The binder covers a patch of helix and loop on a response regulatory domain-containing protein from Candidatus Marinimicrobia. One target helix offers methionines, an isoleucine and a leucine alongside acidic glutamates, and residues near both ends of the chain complete the surface.

Target sequence: MNQTEKTFADYKGTENVLVVEDEEMTRNMVTEILEGLGYTVLNAPNAETAIEISDDFEDDIHLLLSDVIMPLMNGKQLSNQLAMSRPTMKVLFMSGYTDNMLAPYGILEENIHFLQKPFSVKILTQKVRETLDS

Starting design, a 72-residue minibinder: ELVEFPEEEEPYAVQALLKAARGSRELARHFLRNPEDARELVDIFKRHPAGSPEAERLAREIARRVERRLRQ

Co-folded model of the target and the binder:
Amino acid sequence: MNQTEKTFADYKGTENVLVVEDEEMTRNMVTEILEGLGYTVLNAPNAETAIEISDDFEDDIHLLLSDVIMPLMNGKQLSNQLAMSRPTMKVLFMSGYTDNMLAPYGILEENIHFLQKPFSVKILTQKVRETLDS
Amino acid sequence: ELVEFPEEEEPYAVQALLKAARGSRELARHFLRNPEDARELVDIFKRHPAGSPEAERLAREIARRVERRLRQ
């Protein structure tokens, strides 16, 4: 159930977010939205680059915001790998598929945070804050 | 700082912004923070289905106008 009484001010933050999205237009838009709310955003077009960024980044990464379906290494595999060195990092997946289409990727459990594409600015920012606060 | 869209316009906002910015972070930043230009984009996508050649053309015209202003 959405809480439609909240505004963008309720979703601001200063946390470090790693955004992994292979489509450049979406990656840049998500980056600009989250930076506009105060987050520090690291972004990558794929899982390999995301791992390089994580290995080089000397501060905490508080949230991984990643596509589920990516070539070579999917979002779940990426999250598992990053969790080995960053066990407190939260994870939020993005997908254009319904829950039934995501079952093969192991993402349907109740404790997995998920963002359905296409999403609105409000839903994106709300879900990011909720995941960080979980 | 971010433009807030009325609830009825939220379904169109990201799509409109994606089409107008076309990967440009500068354009995305502008539309996310300029309500007049953002509303113009959203109104186009409310009237035209996603992927419409007319909506895309109109969004490009708005983007070009904004680009000229940003270069000044």

All structures and binding outcomes here are computed, and none has been checked by experiment. Each round mutates the incumbent, the best binder so far.

Q: Would glutamine in place of Lys19, leucine in place of Arg22 and threonine in place of Arg25 strengthen the binder's grip? Lys19 and Arg22 graze target Met25, while Arg25 rests on target Asn28 and Glu32 and forms salt bridges with Glu32 and Glu35.

A: No, the predicted grip is far weaker, and no reliable pose emerges. Losing the salt bridges is a plausible cause, though the three mutations cannot be separated.

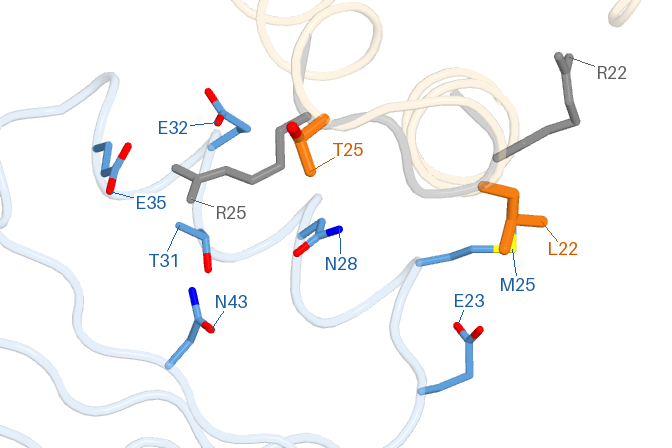
Threonine 25 and leucine 22 overlaid on the incumbent's pose near target Met25, Glu32 and Glu35, with old side chains gray, new ones orange and target residues blue. In every panel, a dashed line is a polar contact in that particular model; some don't hold up in repeat predictions, and the text doesn't count them.

Q: Does proline in place of Val3, which brushes target Phe8, leave affinity intact?

A: No, predicted affinity drops sharply, and the binder's placement becomes uncertain. Proline restricts the backbone and may misalign binder Leu2 and Glu4, which both lie against that phenylalanine.

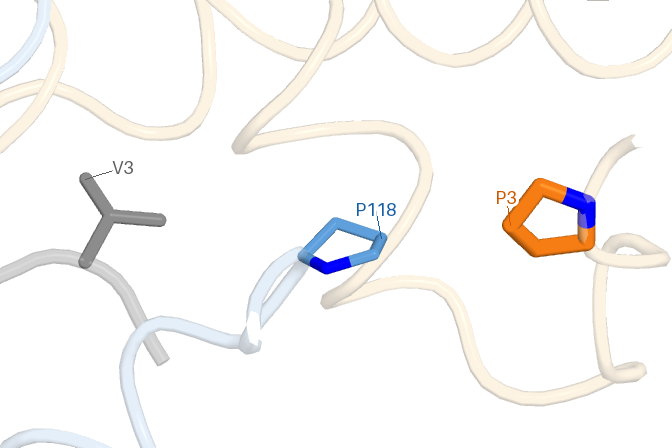
Proline in place of Val3, overlaid on the incumbent's pose near target Pro118.

Q: Binder Gly23 hydrogen-bonds through its backbone to target Asn28. Would leucine in its place improve our hit?

A: No, it is a predicted setback, with no dependable pose. This loop may need glycine's small size or backbone freedom.

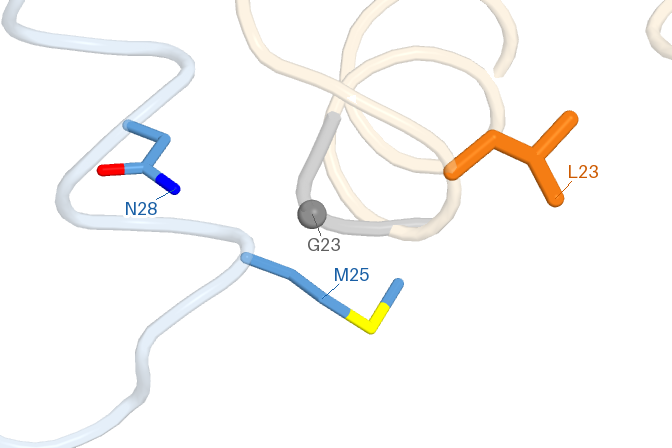
Leucine in place of Gly23, overlaid on the incumbent's pose near target Met25 and Asn28.

Q: Is a variant with threonine in place of Val14, arginine in place of Pro35 and valine in place of Ile62 an improvement? Val14 sits against target Ser120 and Val121; the other two make no consistent target contact.

A: Yes, a large predicted improvement, and all three mutations enter the incumbent. Thr14 still touches target Ser120 and hydrogen-bonds to the backbone of Val121. Binder Glu4 gains target Thr7, binder Glu10 moves from target Ser120 to Lys122, and binder Leu32 loses target Met29. The new hydrogen bond may help, but no mutation is tested alone.

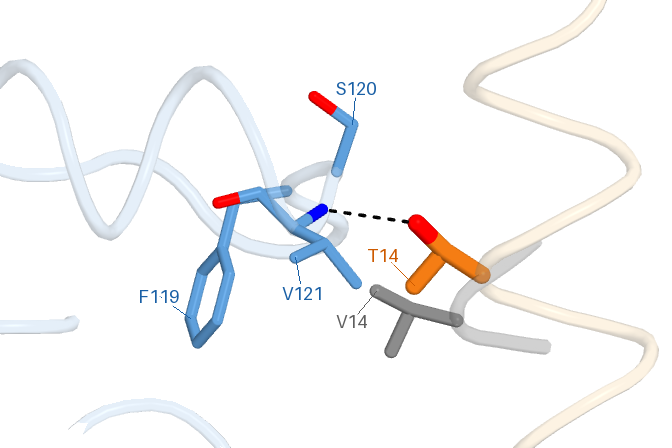
Threonine in place of Val14, beside target Phe119, Ser120 and Val121.

Q: Can you say whether tyrosine in place of Thr14, which touches target Ser120 and bonds to the Val121 backbone, raises binding?

A: It does, by a wide predicted margin, and this variant becomes the incumbent. Tyr14 reaches target Met29, Ile33, Phe119, Ser120 and Val121. Binder Leu32 regains target Met29, although binder Glu10 loses a hydrogen bond to the backbone of target Lys122. The ring probably fills a largely hydrophobic space that shorter side chains cannot span.

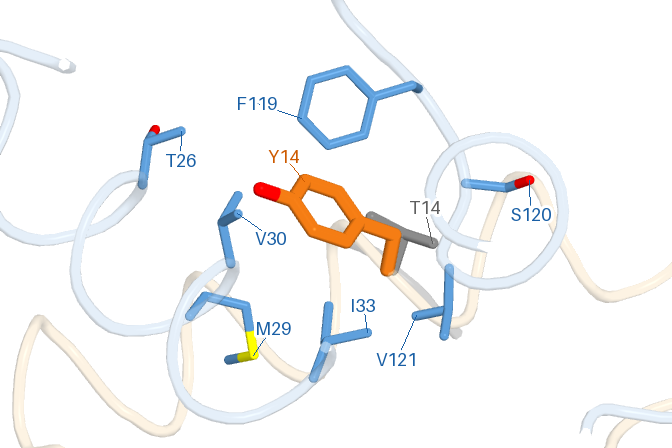
Tyrosine in place of Thr14, among target Met29, Ile33, Phe119 and Val121.

Q: Is it true that arginine in place of Glu4 and tyrosines in place of Glu10 and Arg25 would leave binding unaffected? Glu4 touches target Thr7 and Phe8, bonding to the latter's backbone, and Glu10 meets target Lys122. Arg25 lies along target Asn28 and Thr31 and pairs with Glu32 and Glu35.

A: No, computed binding falls steeply, without a trustworthy pose. The mutations change three charges together, probably spoiling the electrostatic match.

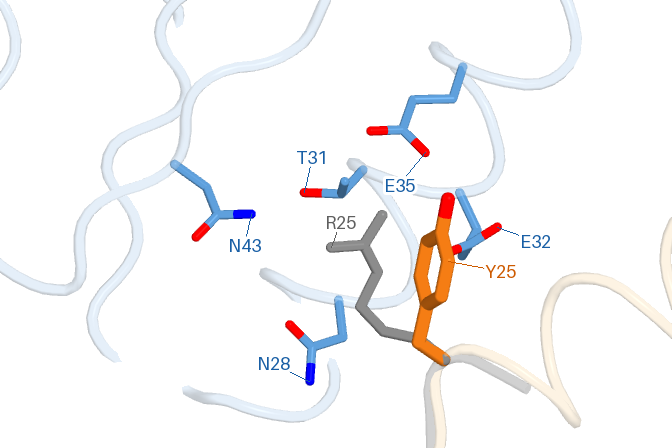
Tyrosine in place of Arg25, overlaid on the incumbent's pose near target Asn28, Glu32 and Glu35.

Q: Would tryptophan in place of Leu32, which nestles against target Met29, Glu32 and Ile33, strengthen the grip?

A: No, it greatly weakens the modelled grip, and no clear pose remains. The double ring is probably too bulky here.

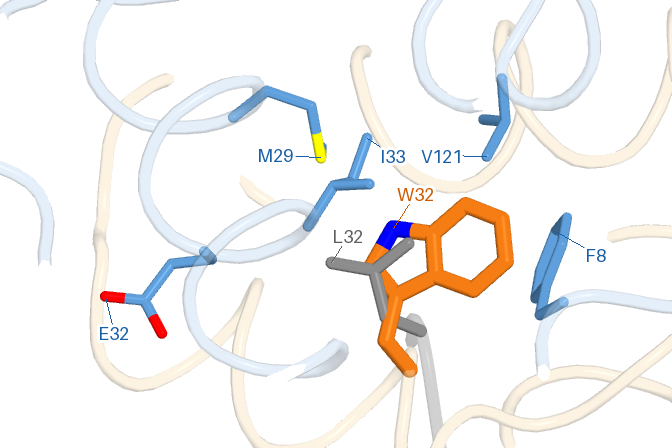
Tryptophan in place of Leu32, with target Met29, Glu32 and Ile33.

Q: Does phenylalanine in place of Leu32, facing those same three target residues, leave affinity intact?

A: No, expected affinity drops a long way. Phe32 keeps target Glu32 and Ile33 but misses Met29. Despite some gains elsewhere, binder Tyr14 loses target Ile33 and binder Glu4 loses its hydrogen bond, suggesting that the flat ring shifts the interface.

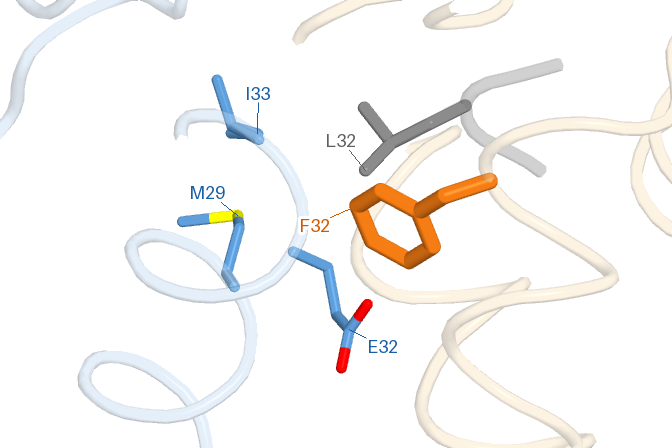
Phenylalanine in place of Leu32, with target Met29, Glu32 and Ile33.

Q: Would swapping the incumbent for a variant with methionine in place of Leu2, tryptophan in place of Glu4 and tyrosine in place of Arg25 improve our hit? Leu2 contacts target Phe8 and Leu37, Glu4 holds target Thr7 and Phe8, and Arg25 pairs with target Glu32 and Glu35.

A: No, a major setback is predicted, with no settled pose. Removing arginine's charge is again suspect, but either accompanying mutation could contribute.

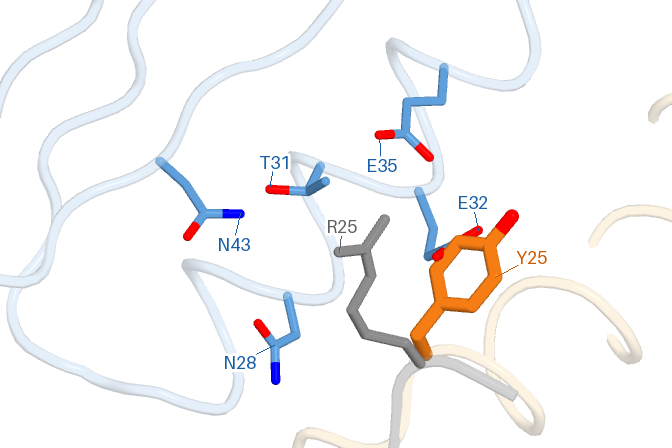
Tyrosine in place of Arg25, overlaid on the incumbent's pose near target Thr31, Glu32 and Glu35.

Q: Is tyrosine in place of Phe5, a loop residue with no lasting target contact, an improvement?

A: No, it is predicted to be on par, so the incumbent stays. Tyr5 also makes no regular contact, so its hydroxyl probably adds nothing to the interface.

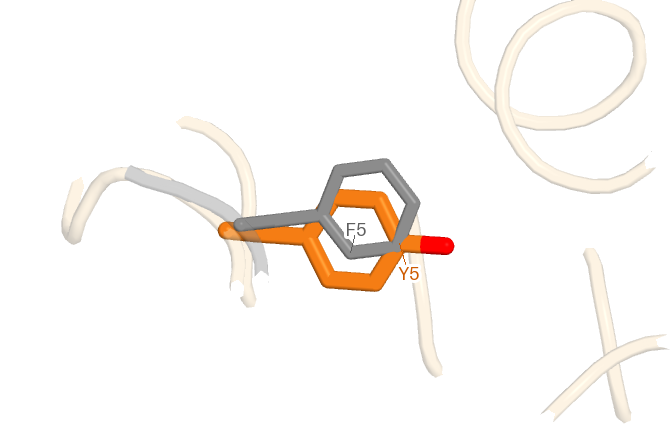
Tyrosine in place of Phe5, with no target residue near enough to draw.

Q: Does threonine in place of Leu32, which touches target Met29, Glu32 and Ile33, raise binding?

A: It doesn't; it lowers predicted binding severely. Thr32 only skims those residues, and a new salt bridge from binder Arg33 to target Glu32 does not compensate. With both larger and smaller replacements faring badly, leucine's particular shape seems to matter.

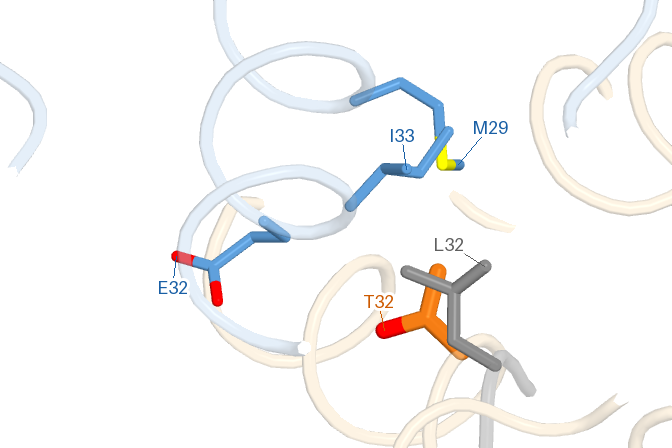
Threonine in place of Leu32, with target Met29, Glu32 and Ile33.

Q: Is it true that isoleucine in place of Glu10, asparagine in place of Tyr14 and leucine in place of Arg29 would leave binding unaffected? Glu10 touches target Lys122, Tyr14 spans the space between target Met29 and Val121, and Arg29 forms a salt bridge with target Glu32.

A: No, predicted binding plunges, and the pose is unresolved. The loss of the ring and of two charges may each play a part.

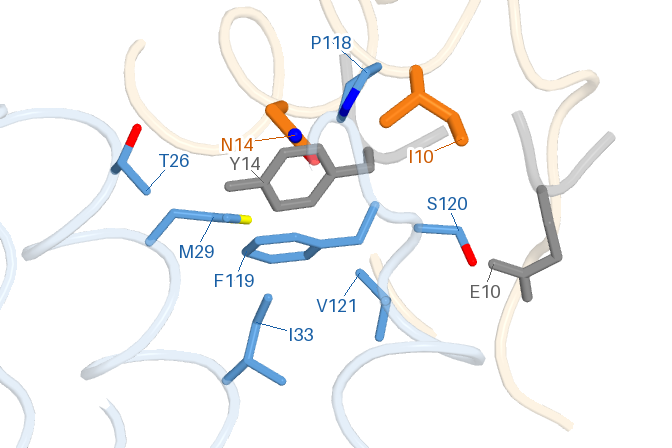
Asparagine in place of Tyr14 and isoleucine in place of Glu10, with target Met29, Ile33 and Pro118 through Val121.

Q: Would glutamine in place of Leu2, which leans on target Phe8 and Leu37, strengthen the grip?

A: No, the computed grip is much weaker. Gln2 keeps both partners, adds target Gly36 and bonds to the backbone of target Ile33, so the contacts do not explain the result. Burying a polar amide among hydrophobic groups may be costly.

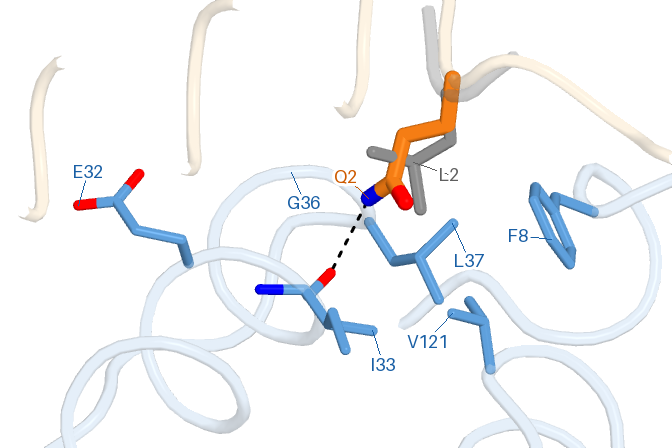
Glutamine in place of Leu2, with target Phe8, Ile33, Gly36 and Leu37.

Q: Does tyrosine in place of Gly23, whose backbone bonds to target Asn28, leave affinity intact?

A: No, modelled affinity drops heavily. Tyr23 finds no stable partner, and binder Tyr14 leaves target Ile33, Ser120 and Val121 for Pro118. As with leucine, a side chain here may distort the loop, in this case repositioning the binder.

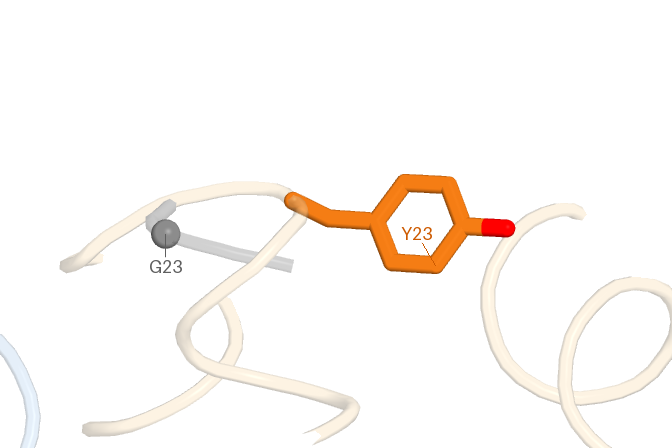
Tyrosine in place of Gly23, with the incumbent overlaid on the new pose and no target residue close enough to show.

Q: Would glutamine in place of Glu1, phenylalanine in place of Val3 and valine in place of Tyr14 improve our hit? Glu1 and Val3 lightly touch target Lys12 and Phe8, respectively, while Tyr14 lies between target Met29, Ile33 and the stretch from Phe119 to Val121.

A: No, it is a large predicted setback, with no convincing pose. Losing the tyrosine ring is a likely contributor, though its effect is not isolated.

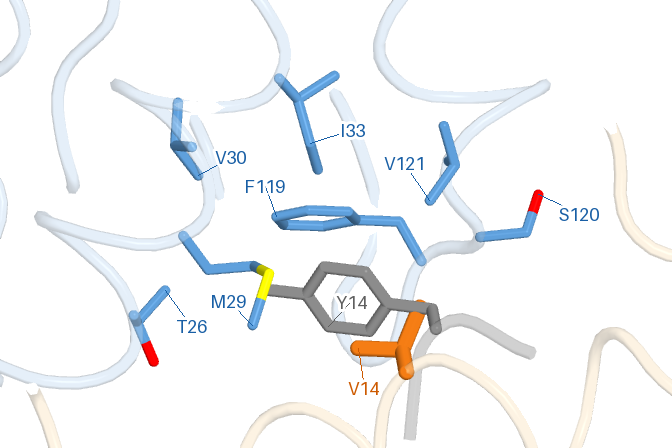
Valine in place of Tyr14, with target Met29, Ile33, Phe119 and Val121.

Q: Is isoleucine in place of Tyr14, against that same target patch, an improvement over the incumbent?

A: No, the prediction is a step backward. Ile14 makes only glancing contact with target Met29, Phe119, Ser120 and Val121. Hydrophobicity apparently cannot substitute for tyrosine's reach.

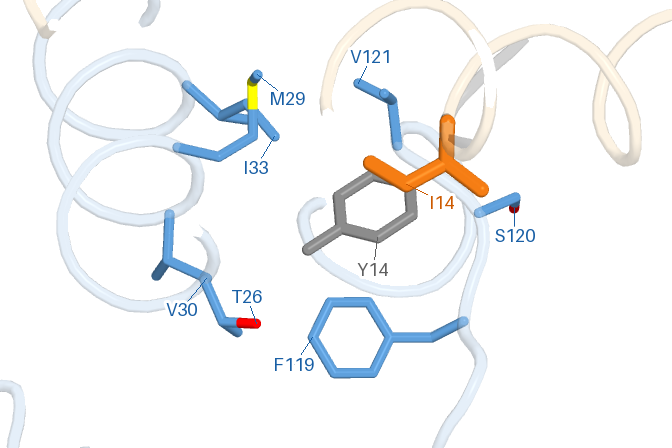
Isoleucine in place of Tyr14, with target Met29, Ile33, Phe119 and Val121.

Q: Can you say whether phenylalanine in place of Leu17, which rests on target Met29, raises binding?

A: It does in the prediction, and the mutation is kept. Phe17 still contacts target Met29, while target Lys122 gains a salt bridge from binder Glu4 and a hydrogen bond to its backbone from binder Glu10. Aromatic rings often sit well against methionine, which may help seat the binder.

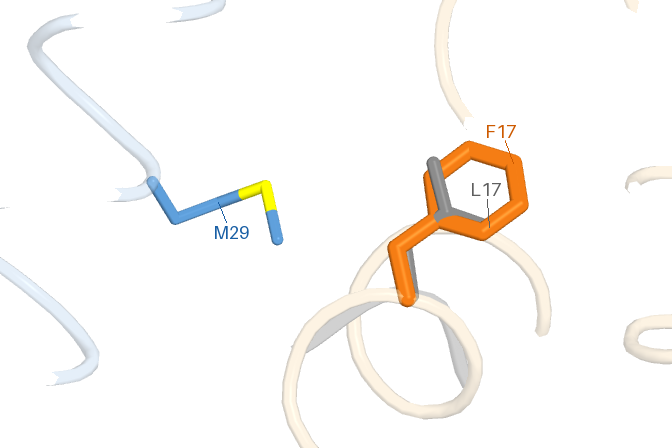
Phenylalanine in place of Leu17, beside target Met29.

The best design overall carries Tyr14, Phe17, Arg35 and Val62, and is predicted to bind far better than the starting one.

Final sequence: ELVEFPEEEEPYAYQAFLKAARGSRELARHFLRNREDARELVDIFKRHPAGSPEAERLAREVARRVERRLRQ

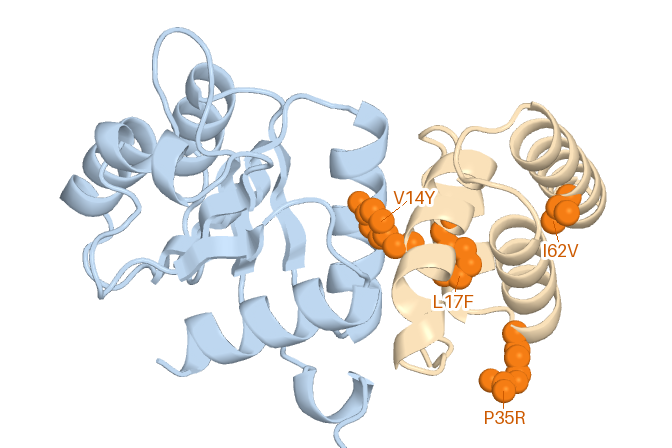
The final complex, with the target pale blue, the binder pale orange and side chains that differ from the start as orange spheres.

The predictions favor a binder that fits hydrophobic side chains closely around target Met29 and Ile33. On the binder, that means tyrosine at position 14, long enough to reach target Phe119 through Val121 as well, phenylalanine at 17 and leucine at 32. Binder Leu2 covers target Phe8 and Leu37, and binder Gly23 suits the loop beside target Asn28.

Around this center, the favored design keeps complementary polar groups: binder Arg25 facing target Glu32 and Glu35, binder Arg29 facing target Glu32, and binder Glu4 and Glu10 by target Lys122. These are only mutated in combination, so their individual worth is uncertain. The changes to avoid in the binder are shorter side chains at 14, aromatic rings or threonine at 32, bulky residues at 23, glutamine at 2 and proline at 3.